# Mutants of a minibinder against a Bacillales RNA polymerase sigma factor

The target was an RNA polymerase sigma factor from Bacillales, possibly a single domain of it.

Target sequence: MEFEYVKHMASMDTDTLDAIMEHYGSDIWNYAYFLTGQHALADDIAQEVFIKAYYGIHTFRGQSSLKTWLLTITRHTAFRHKKSFFLRRVTLLDRIQPAGHSISAETEYLDRQYTDDIWDIIMELPVKFREVLVLDLHYDMPIQQIAELLGIAAGTVKSRLYRARQKVQNKLGEHQI

Starting binder sequence: SSFFSFFSNPESPEFKEFKSDIHKRIDIIKELRAKAGLTGELTDEELDDLYDKAKVELRKLKQ

The predicted pose of the binder on its target:
């Protein structure tokens, strides 16, 4: 496991922090963006998460994966910021920002169009449904890991996923004709 | 979309600036702790306050 030694650290040095940013930066930034819908807020949240990890590493003892621990901090940080902002207005602004970037596998034009429609729908869902879909679809997390991250029962995750998928399917039916 | 590319390339100027900002904020927090006489482990509230102050100080340095 790459960062196995981290669970034994009493304090973090800057070389370890840099390695963690390189390996987990996109995961943390993406989750912050999925929770807030704001590019600028996701930048701020990601920086705050790494600083909190730097000062809080002594509390990580391998009780979860390092990735799950960092995403838990990301979730808490994102919700602190959401109390101060109108998420829907900022989400609209983020949607008009240019996306034009060479990201993996996005070479299939038709699949990209369909994929964008699904993610637009997901981003409009209430956060409790949105985050379970993101953790399932984007992070490929098993239900037990999702439950651990969110601090809820696995049965609640299962029911939220079922309801969230129904909401997406219903909205896709509205968009497709 | 674009956010994936700058994290996936550690040599990108955007990622280097991201890391540099975090290092600068950590240094500013160390200075603020020293000035305030805060020794020992920071409480969550103290860390949040220092983080917010360091964010403001970093923005002033970039202007």

All structures and binding effects described here were predicted by computation, and none was measured.

## P10->F/K19->R

P10->F/K19->R left predicted binding on par with the starting design, which remained the baseline (the best design so far). Binder P10, in a loop, had only grazed target E22, and F10 found no lasting partner. In helix 1, R19 kept the lysine's contacts with target D18 and M21 and added a salt bridge to E22. Binder F3 also reached target F34 and W119, but these additions brought no net benefit.

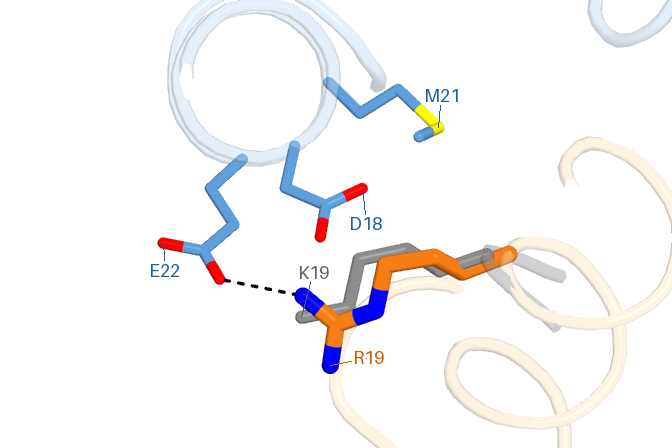
K19->R beside target D18, M21 and E22, with the old side chain gray, the new one orange and target residues blue. Dashes in these pictures mark polar contacts in a single prediction; the text follows the consensus of the predictions, so the two can differ.

## I22->V

With I22->V present, the binder's hold was predicted to tighten, and this mutant became the baseline. In helix 1, I22 had rested against target M21, Q47 and F50. Valine, one carbon smaller, kept M21 and Q47 but no longer reached F50. An improvement despite a lost contact suggested that isoleucine had crowded this spot.

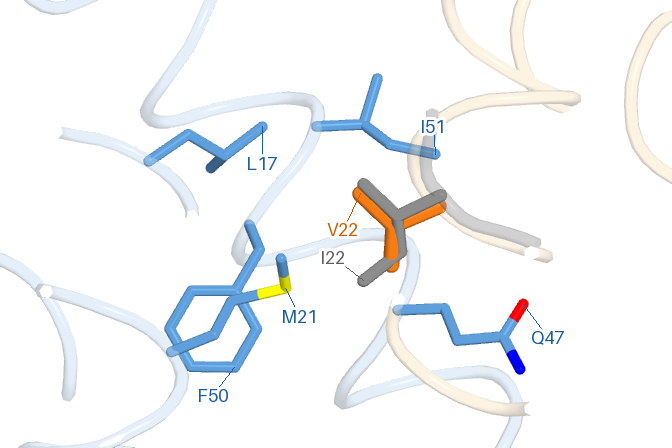
I22->V among target L17, M21, Q47, F50 and I51.

## F3->P/F7->Y

Against the target, the F3->P/F7->Y form was predicted to perform like the baseline, and it was set aside. In the binder's N-terminal loop, F3 had lain against target W29, Y33 and F34, whereas P3 touched W119. Y7 kept target W29 but lost G25 and S26. The pose shifted, with binder F4 leaving target N30 and H138 for Y33, so the loop may have had several comparable ways to sit.

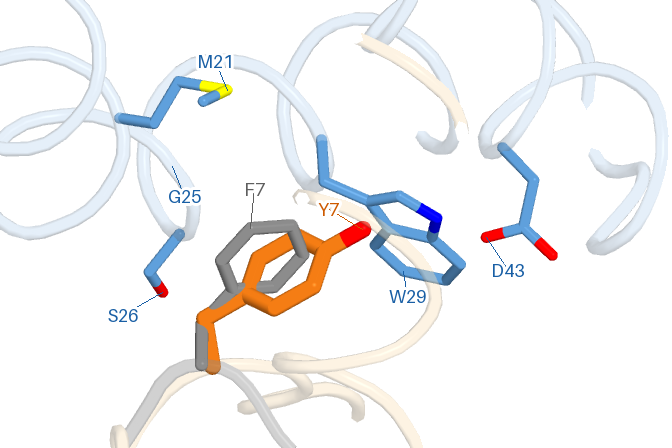
F7->Y near target M21, G25, S26, W29 and D43.

## F3->N

Once F3->N was made, the modelled binder gripped about as tightly as the baseline, which was retained. The small, polar asparagine gave up the ring's contacts with target W29, Y33 and F34 and formed no stable replacement. Binder F4 also lost target H138. Although F3 had looked well placed among aromatic residues, it apparently contributed little overall.

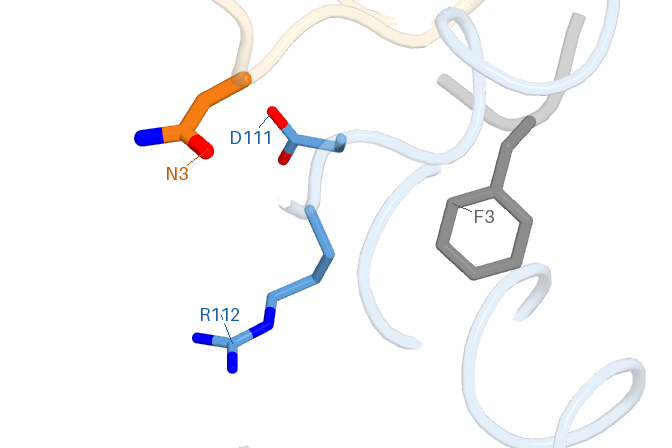
F3->N with target D111 and R112, the old binder overlaid on the new pose.

## F3->D/F6->P

The computed effect of F3->D/F6->P was an increase in binding, and both mutations joined I22->V in the baseline. D3 traded the aromatic contacts with target W29, Y33 and F34 for a hydrogen bond to N30. Binder F6 had only brushed target W29 and D43, while P6 settled against W29. Binder S2 gained contact with target W119 and hydrogen bonds to H138. Meanwhile, binder F4 lost its packing against target N30 and H138, as did binder F7 against target S26.

Proline restricts the backbone and often sits well against aromatic rings, so it may have organized the loop. Neither mutation was tested alone, however, so the credit belonged to the pair.

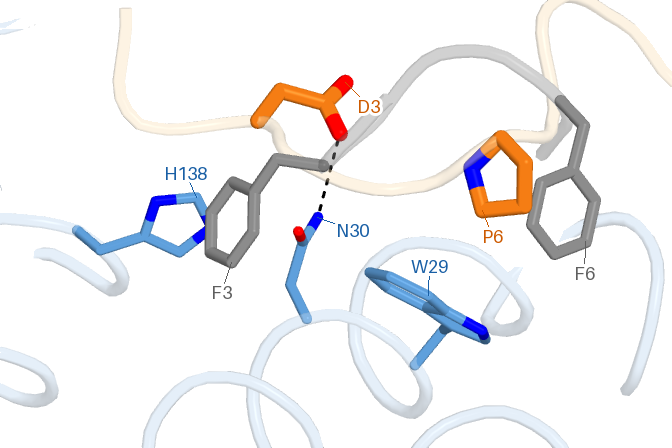
F3->D/F6->P with target W29, N30 and H138, the old binder overlaid on the new pose.

## S2->P

S2->P amounted to a neutral mutation for predicted binding and was not kept. Proline stayed against target W119 but, having neither a hydroxyl nor a backbone NH, lost serine's hydrogen bonds to target H138. Binder S1 picked up contact with W119 and a hydrogen bond to H138, which may have compensated.

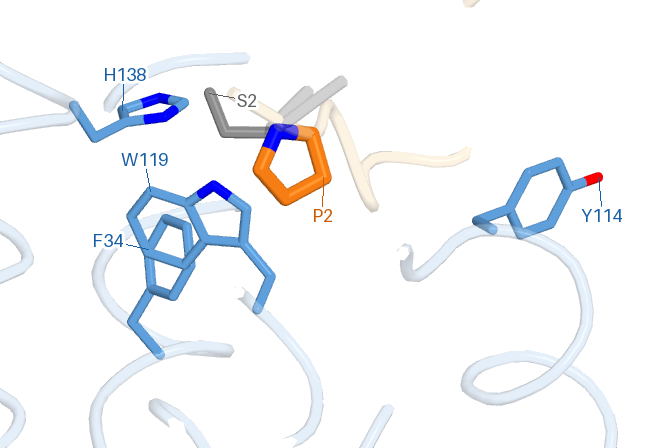
S2->P beside target F34, Y114, W119 and H138.

## F4->G/F18->Y

In predicted binding, F4->G/F18->Y made the binder inferior to the baseline, and it was dropped. Binder F4 had nestled against target Y33 and F34, with a backbone hydrogen bond to N30, whereas G4 merely skimmed target W29 and H39. Binder S2 also let go of target W119 and H138.

In helix 1, F18 had contacted target M21, A46, Q47 and F50. Y18 lost M21 and A46, touched target D43, and hydrogen-bonded to the backbone of D43 and Q47. A looser loop, a hydroxyl in a largely nonpolar site, or both could have caused the decline.

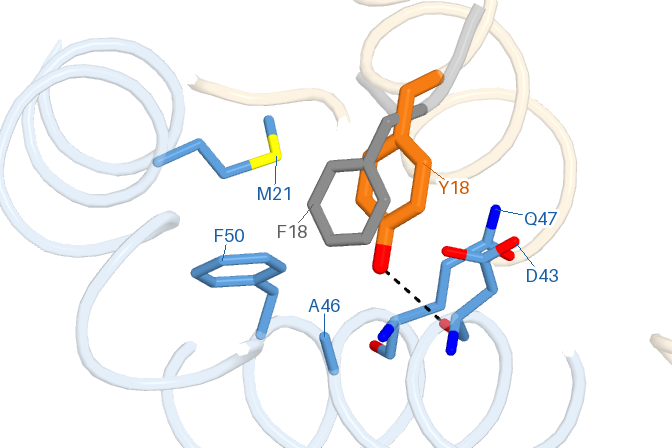
F18->Y among target M21, D43, A46, Q47 and F50.

## F4->Y

With F4->Y in place, the binder's hold was expected to stay steady, and the baseline kept F4. Tyrosine preserved the contacts with target Y33 and F34 and the backbone hydrogen bond to N30. Either ring seemed to suit this aromatic patch.

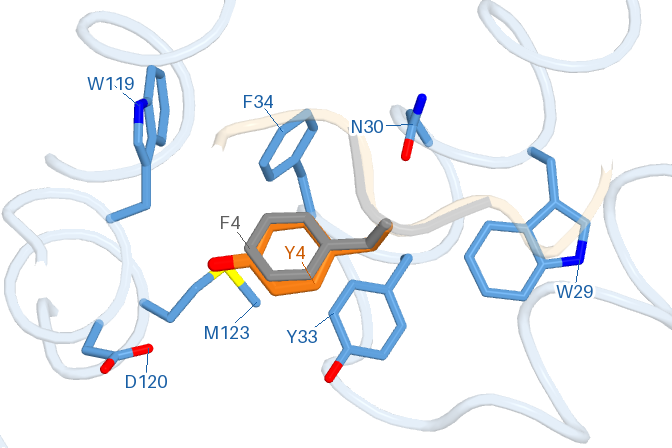
F4->Y near target W29, N30, Y33, F34 and W119.

## F7->Y

The F7->Y form performed on a par with the baseline in the predictions and was not adopted. Y7 stayed against target W29, lost G25 and made a hydrogen bond to D43. A new hydrogen bond must replace bonds to water, which may be why this exchange gained nothing.

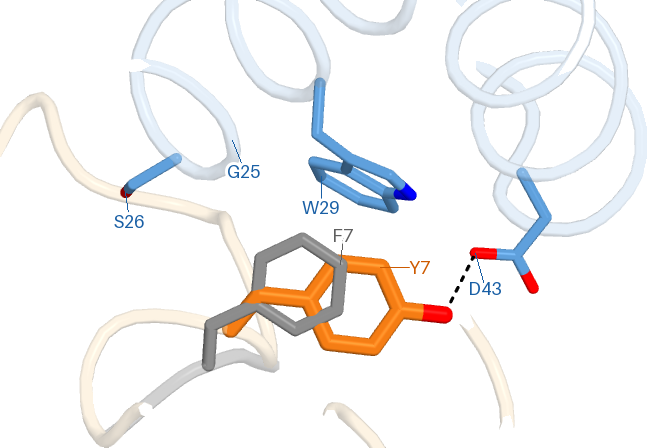
F7->Y beside target G25, S26, W29 and D43.

## S5->Y

After S5->Y, the binder was predicted to grip about as tightly as before, so the baseline stood. Y5 lost serine's hydrogen bond to target S26 but kept the other contacts with S26, W29 and N30, and it added G25. Binder F7 lost target G25 and W29, suggesting that one ring had simply displaced another.

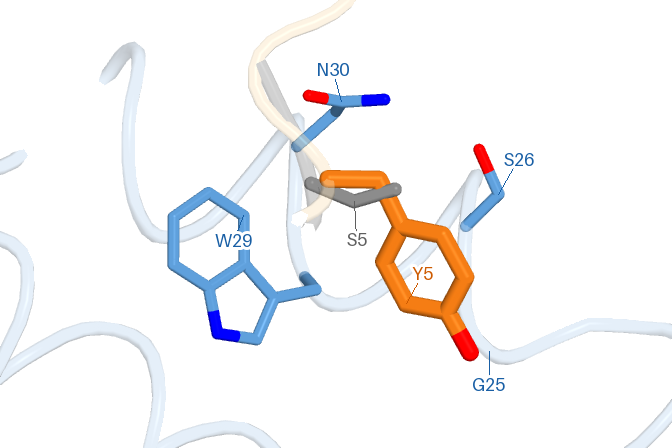
S5->Y beside target G25, S26, W29 and N30.

## Y51->W

The computed change for Y51->W was a decrease in binding, and the mutant was discarded. In helix 2, binder Y51 had lain against target E48, I51 and K52. Tryptophan lost K52, spread onto target D44 and Q47, and hydrogen-bonded to E48. Its broader contacts did not explain the decline, though the larger ring may have been hard to accommodate.

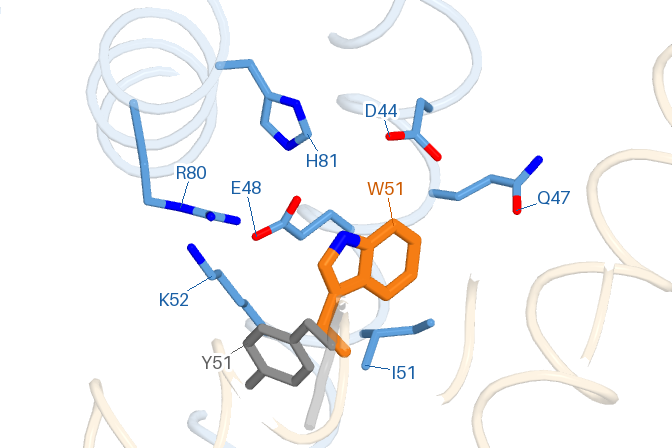
Y51->W among target D44, Q47, E48, I51, K52, R80 and H81.

## I29->V/K30->Y

I29->V/K30->Y was best regarded as neutral for predicted binding, and neither mutation was carried forward. In helix 1, V29 touched target Y55 just as isoleucine had. Binder K30 had hardly reached target Y54 and Y55, while Y30 made a backbone hydrogen bond to Y55. Binder I26 also gained contact with Y55, without evident benefit.

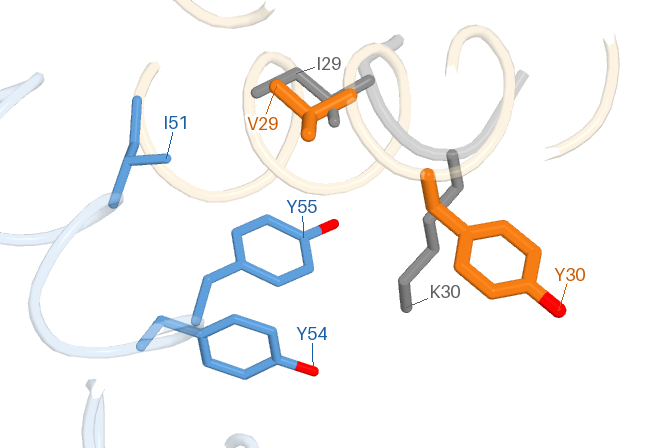
I29->V/K30->Y beside target I51, Y54 and Y55.

## Y51->I

Y51->I made the binder superior in predicted binding, and this mutant became the baseline. Binder I51 contacted the same target residues as tyrosine had: E48, I51 and K52. Nearby, binder L47 gained contact with target K52 and Y55, binder E41 settled against target H58, and binder D48 no longer sat close to the like-charged target E48.

The tryptophan mutant had shared the H58 and K52 gains, so those alone were an unlikely explanation. With isoleucine ahead of tyrosine and tyrosine ahead of tryptophan, a compact nonpolar side chain probably let helix 2 sit more comfortably.

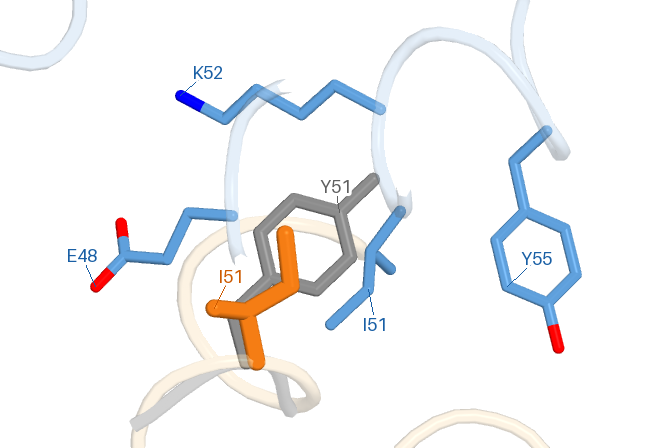
Binder Y51->I against target E48, I51, K52 and Y55.

## R25->A

With R25->A present, the predicted hold was about the same, and the baseline kept arginine. In helix 1, R25 had formed a salt bridge with target D44, hydrogen-bonded to Q47 and touched target I51. Alanine retained only the last contact. Binder K55 gained a salt bridge to target E48, so arginine's polar contacts were perhaps either replaceable or worth little.

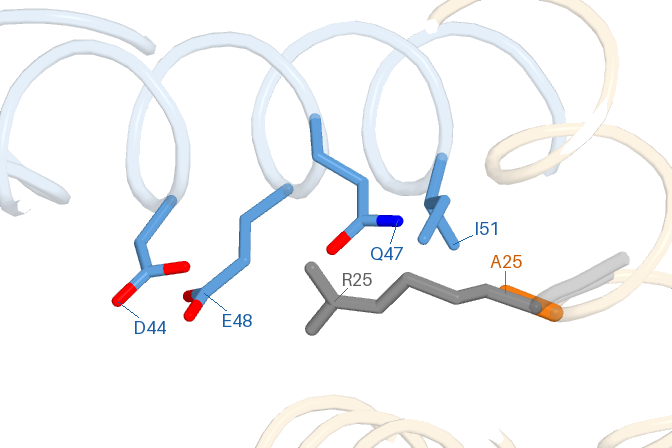
R25->A beside target D44, Q47, E48 and I51.

## R25->L/D48->S

The R25->L/D48->S form was computed to perform like the baseline and was not retained. L25 lay against target Q47 and I51 without arginine's polar bonds. In helix 2, S48 gave up the aspartate's salt bridges to target K52 and R80 and scarcely reached either. Binder K55 gained a salt bridge to target E48 and a hydrogen bond to the backbone of target D44, possibly offsetting the losses.

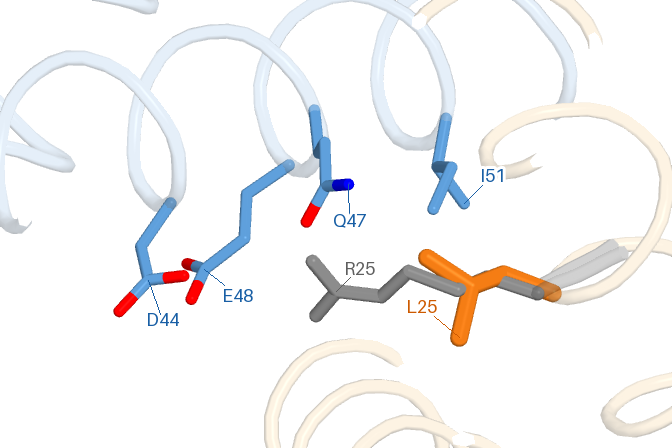
R25->L beside target D44, Q47, E48 and I51.

## S2->A

Once S2->A was made, the expected grip matched that of the baseline, which stayed unchanged. Alanine kept target W119 but lost all of serine's interactions with target H138. Together with S2->P, this suggested that those hydrogen bonds were dispensable.

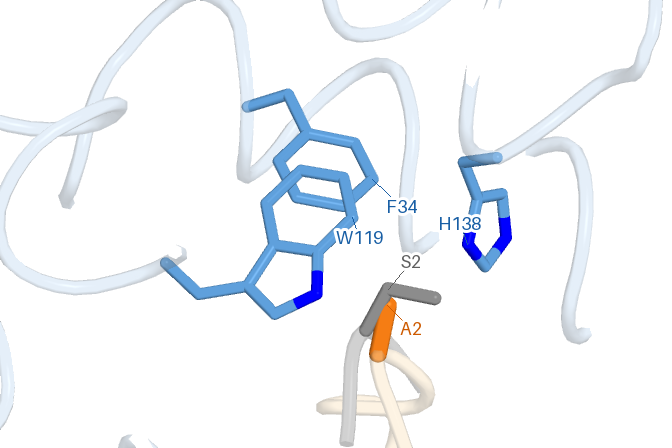
S2->A near target F34, W119 and H138.

## F7->I/D52->S

F7->I/D52->S produced no clear change in computed binding and was set aside. I7 kept the contacts with target G25 and W29 but lost a backbone hydrogen bond to S26, which bonded to binder D3 and S8 in place of S5. In helix 2, D52 had been attracted to target R80 while lying near the negative E48. S52 had no stable contact, so losing an attraction and a repulsion together may have evened out.

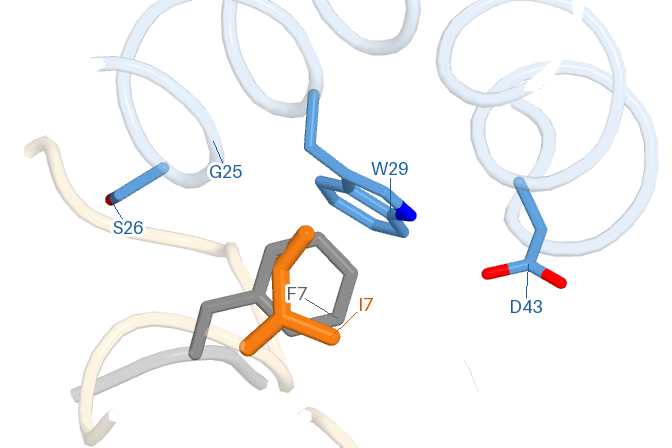
F7->I beside target G25, S26, W29 and D43.

## R25->L

R25->L alone counted as neutral for predicted binding, and the baseline stood. Leucine again touched target Q47 and I51 while losing the salt bridge to D44 and the hydrogen bond to Q47. Arginine, alanine and leucine all contacted target I51 and fared alike, implying that this position did not need a charge.

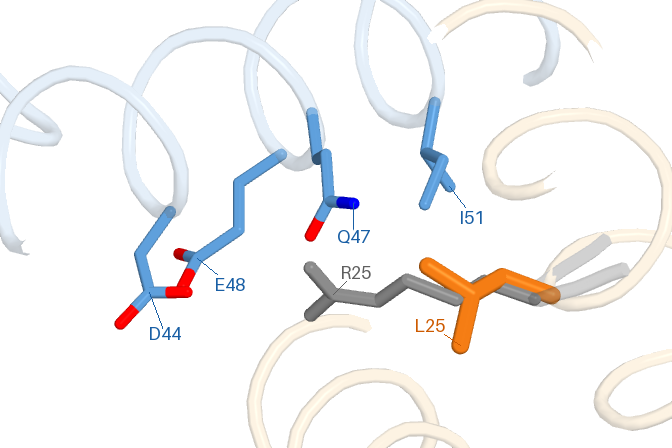
R25->L with target D44, Q47, E48 and I51.

## The final design and what the target favored

The best design carried F3->D/F6->P/I22->V/Y51->I and was predicted to bind far better than the start, with a confidently modelled interface.

Final binder sequence: SSDFSPFSNPESPEFKEFKSDVHKRIDIIKELRAKAGLTGELTDEELDDLIDKAKVELRKLKQ

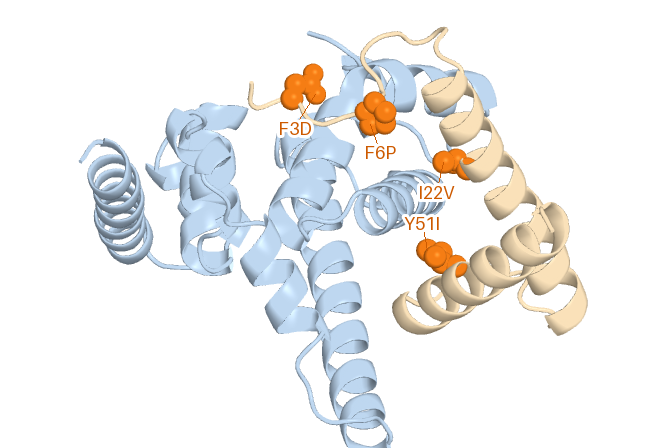
The whole final complex, with the target pale blue, the binder pale orange and the side chains of F3->D/F6->P/I22->V/Y51->I as orange spheres.

The predictions favored a nonpolar core with carefully sized side chains. Binder F15, F18 and V22 gathered around target M21, with F18 extending to A46, Q47 and F50. Binder I26, I29, L47 and I51 covered the target's surface from I51 to Y55. The clearest preferences were for compact branched residues: valine at binder position 22 and isoleucine at 51.

In the binder's loop, the predictions favored D3 and P6 together, meeting target N30 and W29, and accepted phenylalanine or tyrosine at position 4 against target Y33 and F34. Binder positions 2, 5, 7 and 25 tolerated the replacements tried, and extra hydrogen bonds or salt bridges were no reliable guide to improvement. The changes to avoid, on these predictions, were added bulk at binder positions 22 and 51, particularly tryptophan at 51, and the combination of glycine at 4 with tyrosine at 18.